The target is bacterial cyclic pyranopterin monophosphate synthase.

Target sequence: MSQFSHLTEKGELHMVDVSEKLDTERVAIAKAEVIFPEEIYPQIISQDIPKGDFLACAKVAGILAAKKTPELIPLCHPLPITKIDIEFKFIPEKFAIEVTGKVKTVAKTGVEMEALIATSIAALTIYDMCKSLHKGIKITDIRLIYKSGGKSGELILEEKV

Starting binder sequence: MRFKYTARGANRARLDRAIARLRRLARRYDLDPRTLRVLVGAARVDAKRAAREPSKARTLIVDFVRDEDGRLVTPDIRFRVGDADDAEDDDD

Co-folded model of the target and the binder:
Amino acid sequence: MSQFSHLTEKGELHMVDVSEKLDTERVAIAKAEVIFPEEIYPQIISQDIPKGDFLACAKVAGILAAKKTPELIPLCHPLPITKIDIEFKFIPEKFAIEVTGKVKTVAKTGVEMEALIATSIAALTIYDMCKSLHKGIKITDIRLIYKSGGKSGELILEEKV
Amino acid sequence: MRFKYTARGANRARLDRAIARLRRLARRYDLDPRTLRVLVGAARVDAKRAAREPSKARTLIVDFVRDEDGRLVTPDIRFRVGDADDAEDDDD
Repeated sequence: MSQFSHLTEKGELHMVDVSEKLDTERVAIAKAEVIFPEEIYPQIISQDIPKGDFLACAKVAGILAAKKTPELIPLCHPLPITKIDIEFKFIPEKFAIEVTGKVKTVAKTGVEMEALIATSIAALTIYDMCKSLHKGIKITDIRLIYKSGGKSGELILEEKV
Repeated sequence: MRFKYTARGANRARLDRAIARLRRLARRYDLDPRTLRVLVGAARVDAKRAAREPSKARTLIVDFVRDEDGRLVTPDIRFRVGDADDAEDDDD
């Protein structure tokens, strides 16, 4: 039983062989938060940003990034992504935008990394579009909240919003 | 309960009335003070944008909702572009 499937018997990194696995529907959902200094948050929630529609830009960036995941994460298999959804929610009591990335595939392995990458790059794009307003913008709490499919079945780490 | 404030064509008195309505709703729904400050600030940002560029004026919409346990759900806050035709900024 391989406890460390990304390692050889000598502890060297290797890509897991999935050739005998069956294609199944697989879903993953990740979240992140972009936290703003209070003094600029009214401009953020009003979307009064000099560079324009930063949420649309972030959505596109995250979608493109998810498709490039095997180029960025060394041991990930290329996967035929069938759906990518990125959503944003304002959380005014935290001066934050919550980013949610959902990725779906029919494949031999899951899309947890694709969801995390989509979410992370969308958050980074929000940062980039807004950074001229204040140096103190933070990205935090990048995490997986849900996955389904494969032998492991469904894993719920947080309530879906 | 929905709060609306349309900045297009608004004067300072309409903004002040909208802020007063927000404060009353914040008391009614026990809104987090930070969220109230954000909403007041956002209304002021929208008013300044409307004065600067009237074609970019928006309508601030805030939906105050309680869950099945009676607790306030984080308000849904949106800005819409376009004419808010029939509706005045409402009401308490």

Every structure and every verdict on binding here comes from a computed prediction of the interface, not from measurement.

True or false: would the binder mutation G41L outperform the starting design, our current lead? G41, in helix 2, only grazes target P42.

Result: False, it is predicted to underperform by far. Leucine packs against target P42 and new contacts appear elsewhere, while binder R34 leaves target F95. The contacts do not explain the drop, though a bulky side chain may crowd the helix where glycine lets it sit close.

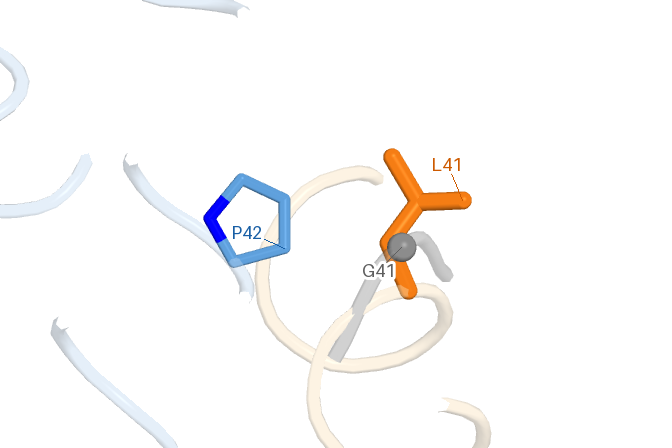
G41L beside target P42, with the old residue gray, the new one orange and the target blue. Here and below, any dashes link polar atoms that lie close in one sampled model; the discussion ignores those that don't recur across predictions.

What do R34I, T35S, V45I and R58N together do to affinity? In binder helix 2, R34 and T35 hydrogen-bond to the target's E93 backbone, R34 also touches F95, and T35 touches P92. Binder V45 rests on target P42, Q43, S46 and D48, while R58, in strand 2, skims target S46 and Q47.

Result: They lower predicted affinity sharply. No reliable bound arrangement emerges, and no single mutation can be blamed.

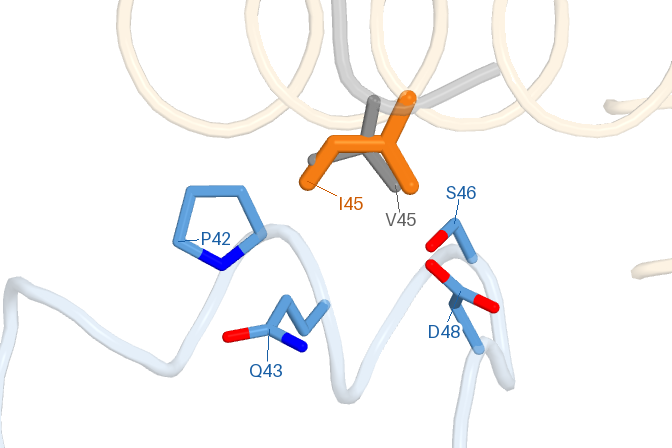
V45I with target P42, Q43, S46 and D48.

How would you rate R34F, G41M, R58L and I77L? These replace two of those arginines, the glycine near target P42, and a strand 3 isoleucine lying against target I45 and P92.

Result: Very harmful, most likely. The binder's placement becomes uncertain. Bulk at position 41 is again a suspect, as is losing the arginines' ability to hydrogen-bond.

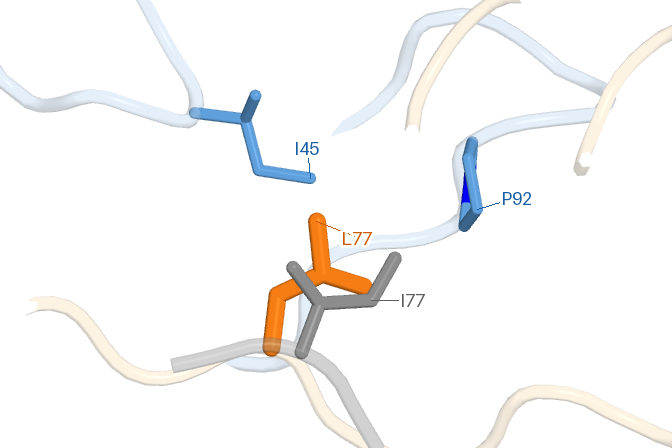
I77L laid onto the lead's pose, with target I45 and P92.

What happens to binding with T35V, D46S and T74P? Binder T35 touches target P92, and both it and T74, in strand 3, hydrogen-bond to target E93. Binder D46, in helix 2, has no stable partner.

Result: It likely goes up, and this variant becomes the current lead. V35 packs against target P92 and E93, P74 just brushes E93, and binder S46 makes no lasting contact. Valine may suit the nonpolar proline ring, and removing aspartate may ease repulsion near target D48, but neither effect is isolated.

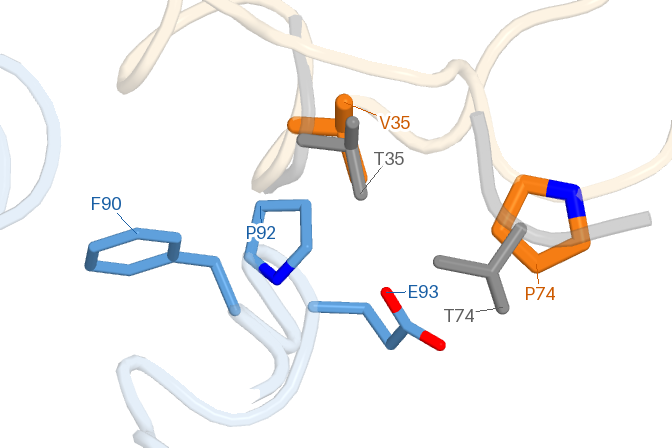
T35V and T74P with target F90, P92 and E93.

Does a variant with R37S, R49T and R58S lose or gain affinity? In the current lead, helix 2 residues R37 and R49 form salt bridges with target E38 and D48, respectively, and R58 hydrogen-bonds to the backbone of target S46 and Q47.

Result: It loses a great deal of predicted affinity, and no dependable complex is found. Short, neutral side chains probably cannot replace arginine's reach and charge.

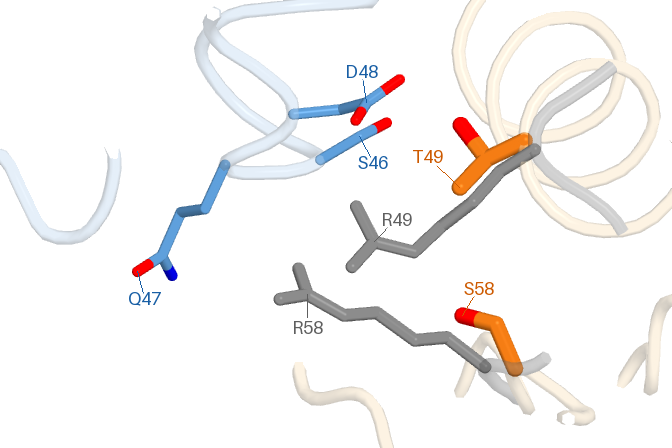
R49T and R58S laid onto the lead's pose, with target S46, Q47 and D48.

True or false: would R34L, R58T and P74D beat the current lead? Both arginines hydrogen-bond to target backbone, R34 at E93 and R58 at S46 and Q47, while P74 lies at the edge of target E93.

Result: False, the variant is predicted to fall far behind. L34 packs against target E93 and F95, and D74 forms a salt bridge with target K89, but T58 has no steady contact. Binder R49 also loses its bridge to target D48. The lost arginine interactions may outweigh the gains.

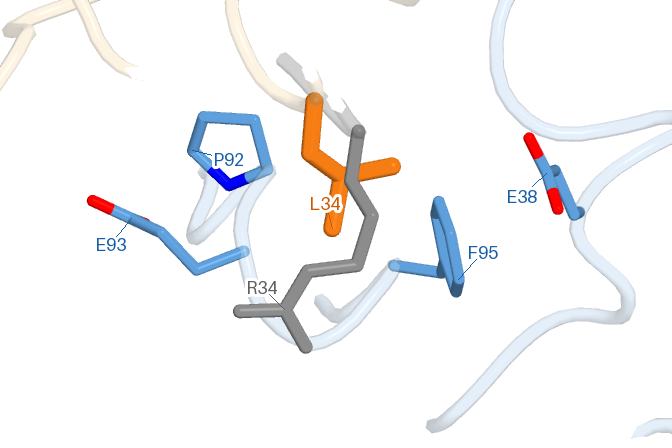
R34L with target E38, P92, E93 and F95.

What do R52L, R58E and F79L do to affinity? Binder R52, in helix 2, pairs with target D48, R58 bonds to the neighboring target backbone, and F79, in strand 3, covers target I45 and S46.

Result: They lower it greatly in the prediction, leaving no credible pose. Removing two positive charges and adding a negative one near target D48 is a plausible cause.

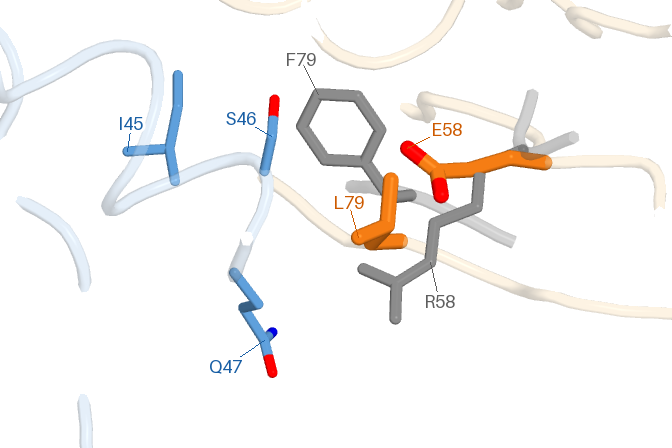
F79L and R58E with target I45, S46 and Q47.

How would you rate D32T, R34M and R49I? Binder loop residue D32 grazes target E93, R34 bonds to that residue's backbone and touches target F95, and R49 bridges to target D48.

Result: Strongly harmful, most likely. The model cannot settle on a binding position. Methionine and isoleucine offer no substitute for the arginines' polar bonds, which may be the problem.

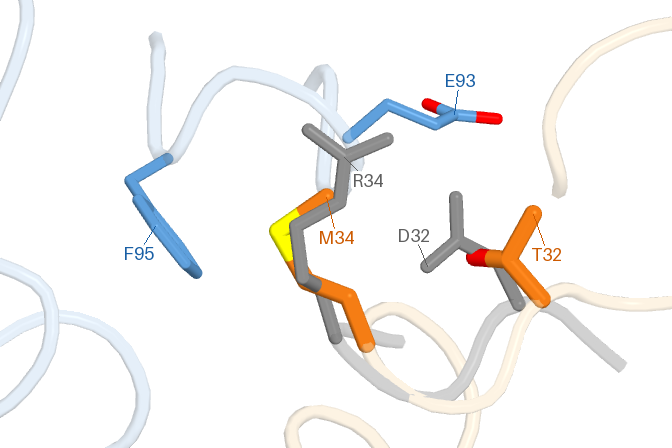
R34M and D32T with target E93 and F95.

What happens to binding with F79L alone? The binder's phenylalanine lies against target I45 and S46.

Result: It likely goes down. Leucine touches target S46 and Q47 but misses I45. Binder A42 picks up target I45, while binder V38 loses target P92. In this setting, the smaller side chain may cover the nonpolar patch less well.

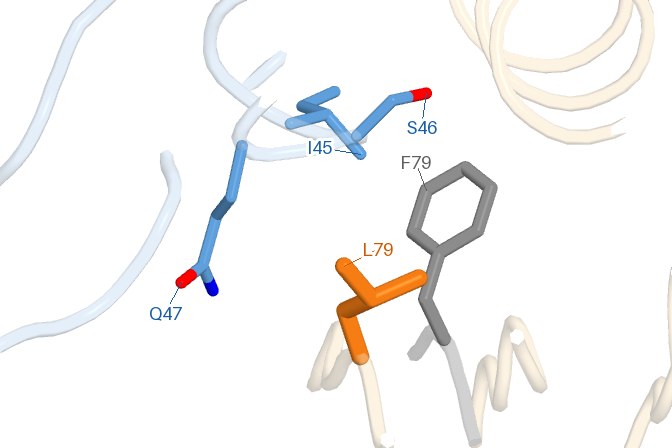
F79L with target I45, S46 and Q47.

Does combining R37F, V45I, R49L and R52H lose or gain affinity? Binder R37 pairs with target E38, R49 and R52 both pair with target D48, and V45 nestles among target P42, Q43, S46 and D48.

Result: A heavy loss is predicted, with no trustworthy docking. Giving up three salt bridges is the likeliest reason, although the extra bulk at position 45 could contribute.

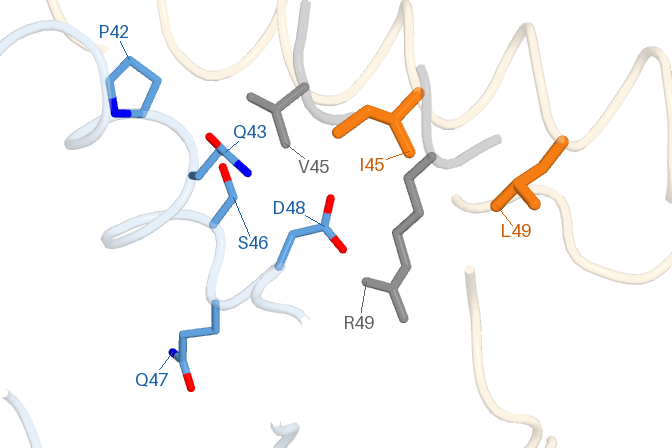
V45I and R49L laid onto the lead's pose, with target P42, Q43, S46, Q47 and D48.

True or false: would R34Y, R37H and R58H outperform the current lead? These arginines reach, respectively, the target's E93 backbone, its E38 side chain and its S46–Q47 backbone.

Result: False, the variant should do much worse, and its pose is unresolved. Tyrosine and histidine can hydrogen-bond, but their rigid, mostly neutral rings probably stand in poorly for a flexible, charged arginine.

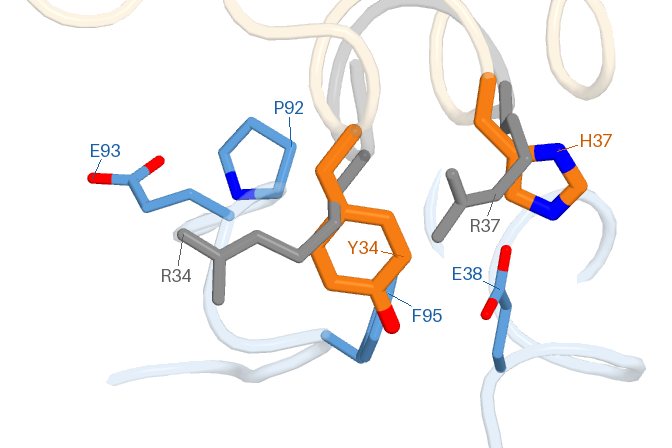
R34Y and R37H laid onto the lead's pose, with target E38, P92, E93 and F95.

What does P74D alone do to affinity? The binder's strand 3 proline makes only glancing contact with target E93.

Result: It raises predicted affinity, giving a new lead. D74 has no steady partner here, so its contacts do not explain the gain. Elsewhere, binder A42 packs against target I45 and makes a backbone hydrogen bond to target S46, while binder R52 loses its bridge to target D48. Removing proline may let the strand settle differently. The earlier drop with R34L, R58T and P74D now points toward the arginine replacements.

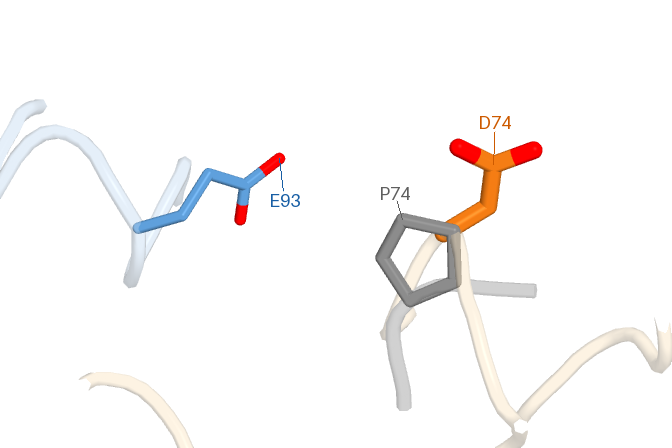
P74D near target E93.

How would you rate A43L, V62I, P75I and F79L? Binder A43, in helix 2, and V62, in strand 2, have no regular target contact. In strand 3, P75 touches target P92, and F79 now touches target S46 and Q47.

Result: Beneficial, most likely, and the variant takes over as the current lead. I75 keeps target P92 and L79 keeps only Q47, while L43 and I62 stay off the target. Binder V38 adds packing against target E38 and P42, and R52 regains target D48, though R34 lets go of target E93. Better packing within the binder is one possible explanation. F79L was unfavorable alone in an earlier lead, so it may depend on context or be offset here.

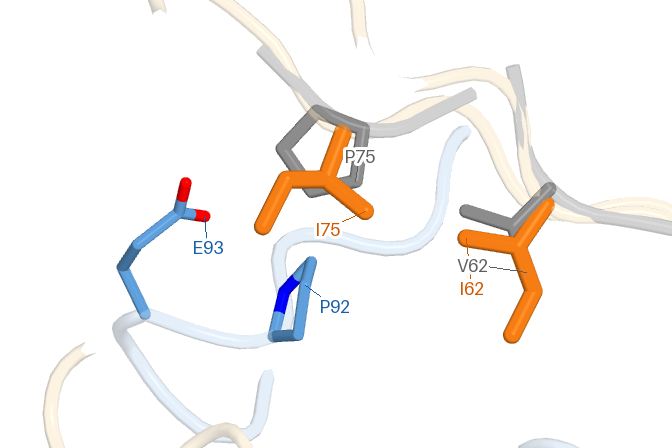
P75I and V62I with target P92 and E93.

What happens to binding with S46N, K48R, R49K and I77T? Binder S46 now hydrogen-bonds to the target's own S46, binder K48 has no steady contact, and R49 bridges to target D48. Binder I77 spans target I45, F90 and P92.

Result: It likely goes down. K49 preserves the salt bridge and R48 stays unengaged, but N46 loses the hydrogen bond and T77 reaches only target I45. Binder D76 also loses its bridge to target K89, and D74 sits near the like charge of target E93. Thinner nonpolar packing and poorer polar pairing may both contribute.

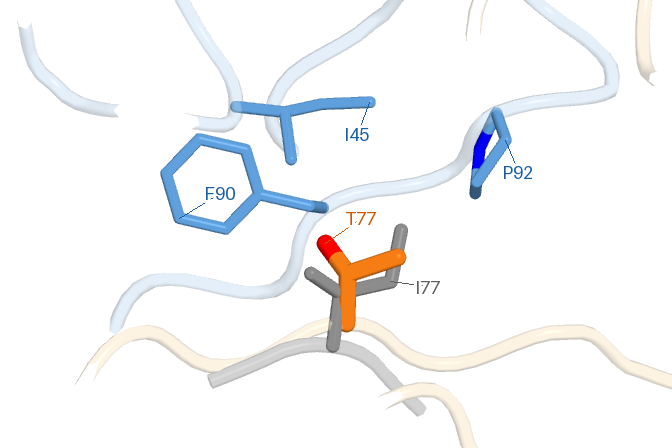
I77T with target I45, F90 and P92.

Does a variant with A42F, D76F and L79E lose or gain affinity? Binder A42, in helix 2, sits tight against target I45 and S46. In strand 3, D76 pairs with target K89 and L79 touches target Q47.

Result: It is expected to lose a lot, and no convincing complex forms in the model. Phenylalanine may not fit alanine's space, a salt bridge is removed, and glutamate brings charge beside a nonpolar patch. Any of these could matter.

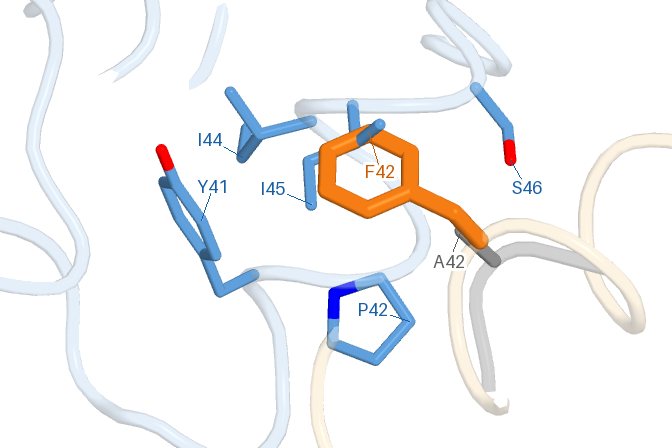
A42F laid onto the lead's pose, with target Y41, P42, I44, I45 and S46.

True or false: would R37K, L39R, I75L and I77A improve on the current lead? Binder R37 pairs with target E38, and L39, in helix 2, grazes target I45. Binder I75 and I77 both touch target P92, with I77 also covering I45 and F90.

Result: False, the predicted binding is far weaker and the placement unreliable. Alanine may leave a hollow over the nonpolar patch, and arginine puts a charge beside it.

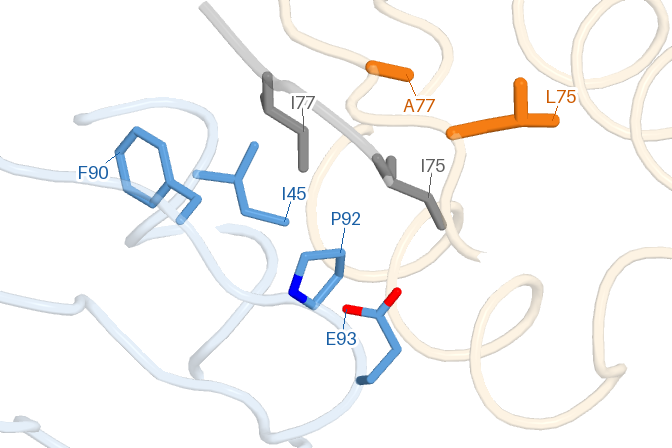
I77A and I75L laid onto the lead's pose, with target I45, F90, P92 and E93.

What do R37M, R58K and L60I do to affinity? Binder R37 bridges to target E38. In strand 2, R58 hydrogen-bonds to the target's S46 backbone and L60 skims target I45.

Result: They lower predicted affinity steeply. M37 and I60 make no stable contact, and K58 only brushes target S46 and Q47. Binder A42 and S46 also lose their hydrogen bonds to target S46. The missing salt bridge and loosened hydrogen-bond network probably both count.

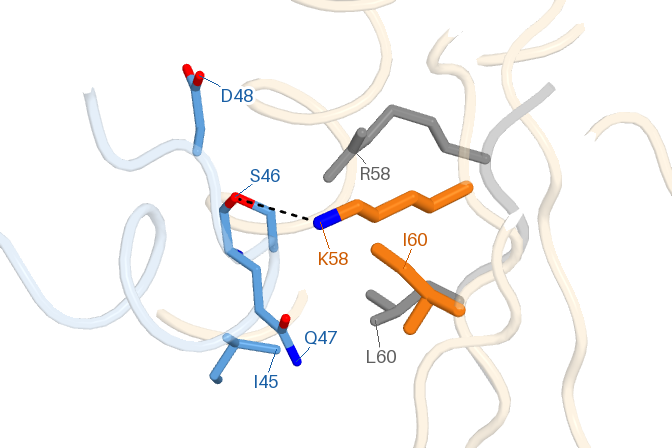
R58K and L60I with target I45, S46, Q47 and D48.

How would you rate L39R alone? This binder leucine has only a light touch on target I45.

Result: Very harmful, most likely, with no well-defined pose. Leucine may support the packing between the binder's helix and strands, where a charge would be hard to bury. This mutation could by itself account for the drop in the earlier variant containing it.

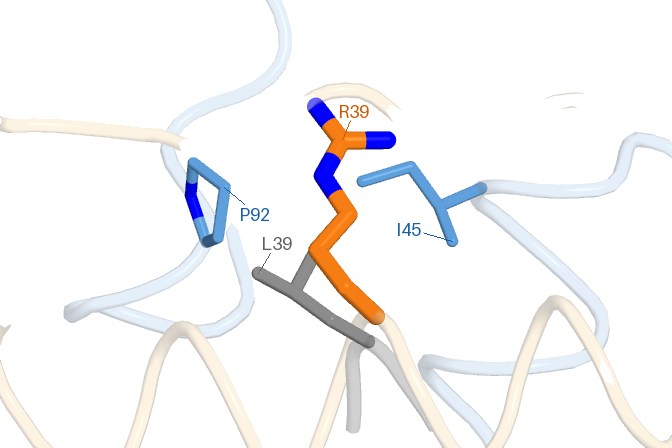
L39R with target I45 and P92.

The best design overall is the current lead, predicted to bind far better than the start and with a confidently modelled interface. It carries T35V, A43L, D46S, V62I, T74D (by way of proline), P75I and F79L.

Final binder sequence: MRFKYTARGANRARLDRAIARLRRLARRYDLDPRVLRVLVGALRVSAKRAAREPSKARTLIIDFVRDEDGRLVDIDIRLRVGDADDAEDDDD

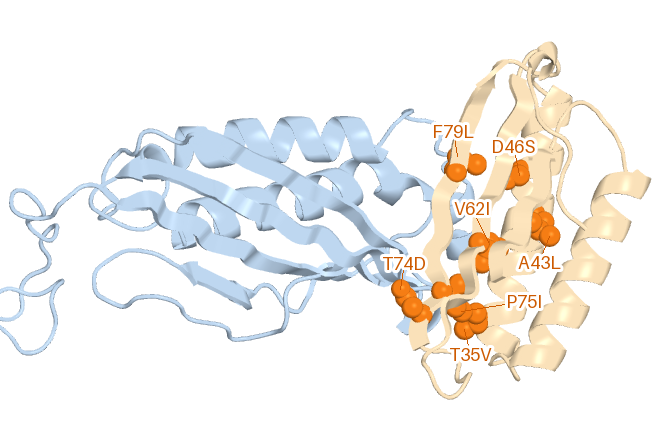
The final complex, with the target pale blue, the binder pale orange and the side chains that differ from the start as orange spheres.

The predictions favor a nonpolar center ringed by polar and charged contacts. Binder V35, V38, A42, V45, I75 and I77 cover the target surface formed by Y41, P42, I45, F90, P92 and F95, with binder L79 resting against target Q47. Compact residues appear to suit binder positions 41 and 42, and substantial hydrophobic ones positions 39 and 77.

Around that center, the models favor binder arginines: R37 for target E38, R49 and R52 for target D48, R58 for the target's S46 backbone, and R34 against target F95. Binder S46 hydrogen-bonds to target S46, and binder D74 and D76 pair with target K89. Every variant that replaces an arginine is predicted to bind worse, although none tests such a change alone.

On this evidence, avoid bulk at binder position 41 and arginine at 39. Less certainly, avoid enlarging position 42, shrinking 77 or stripping positive charge from opposite the target's acidic residues.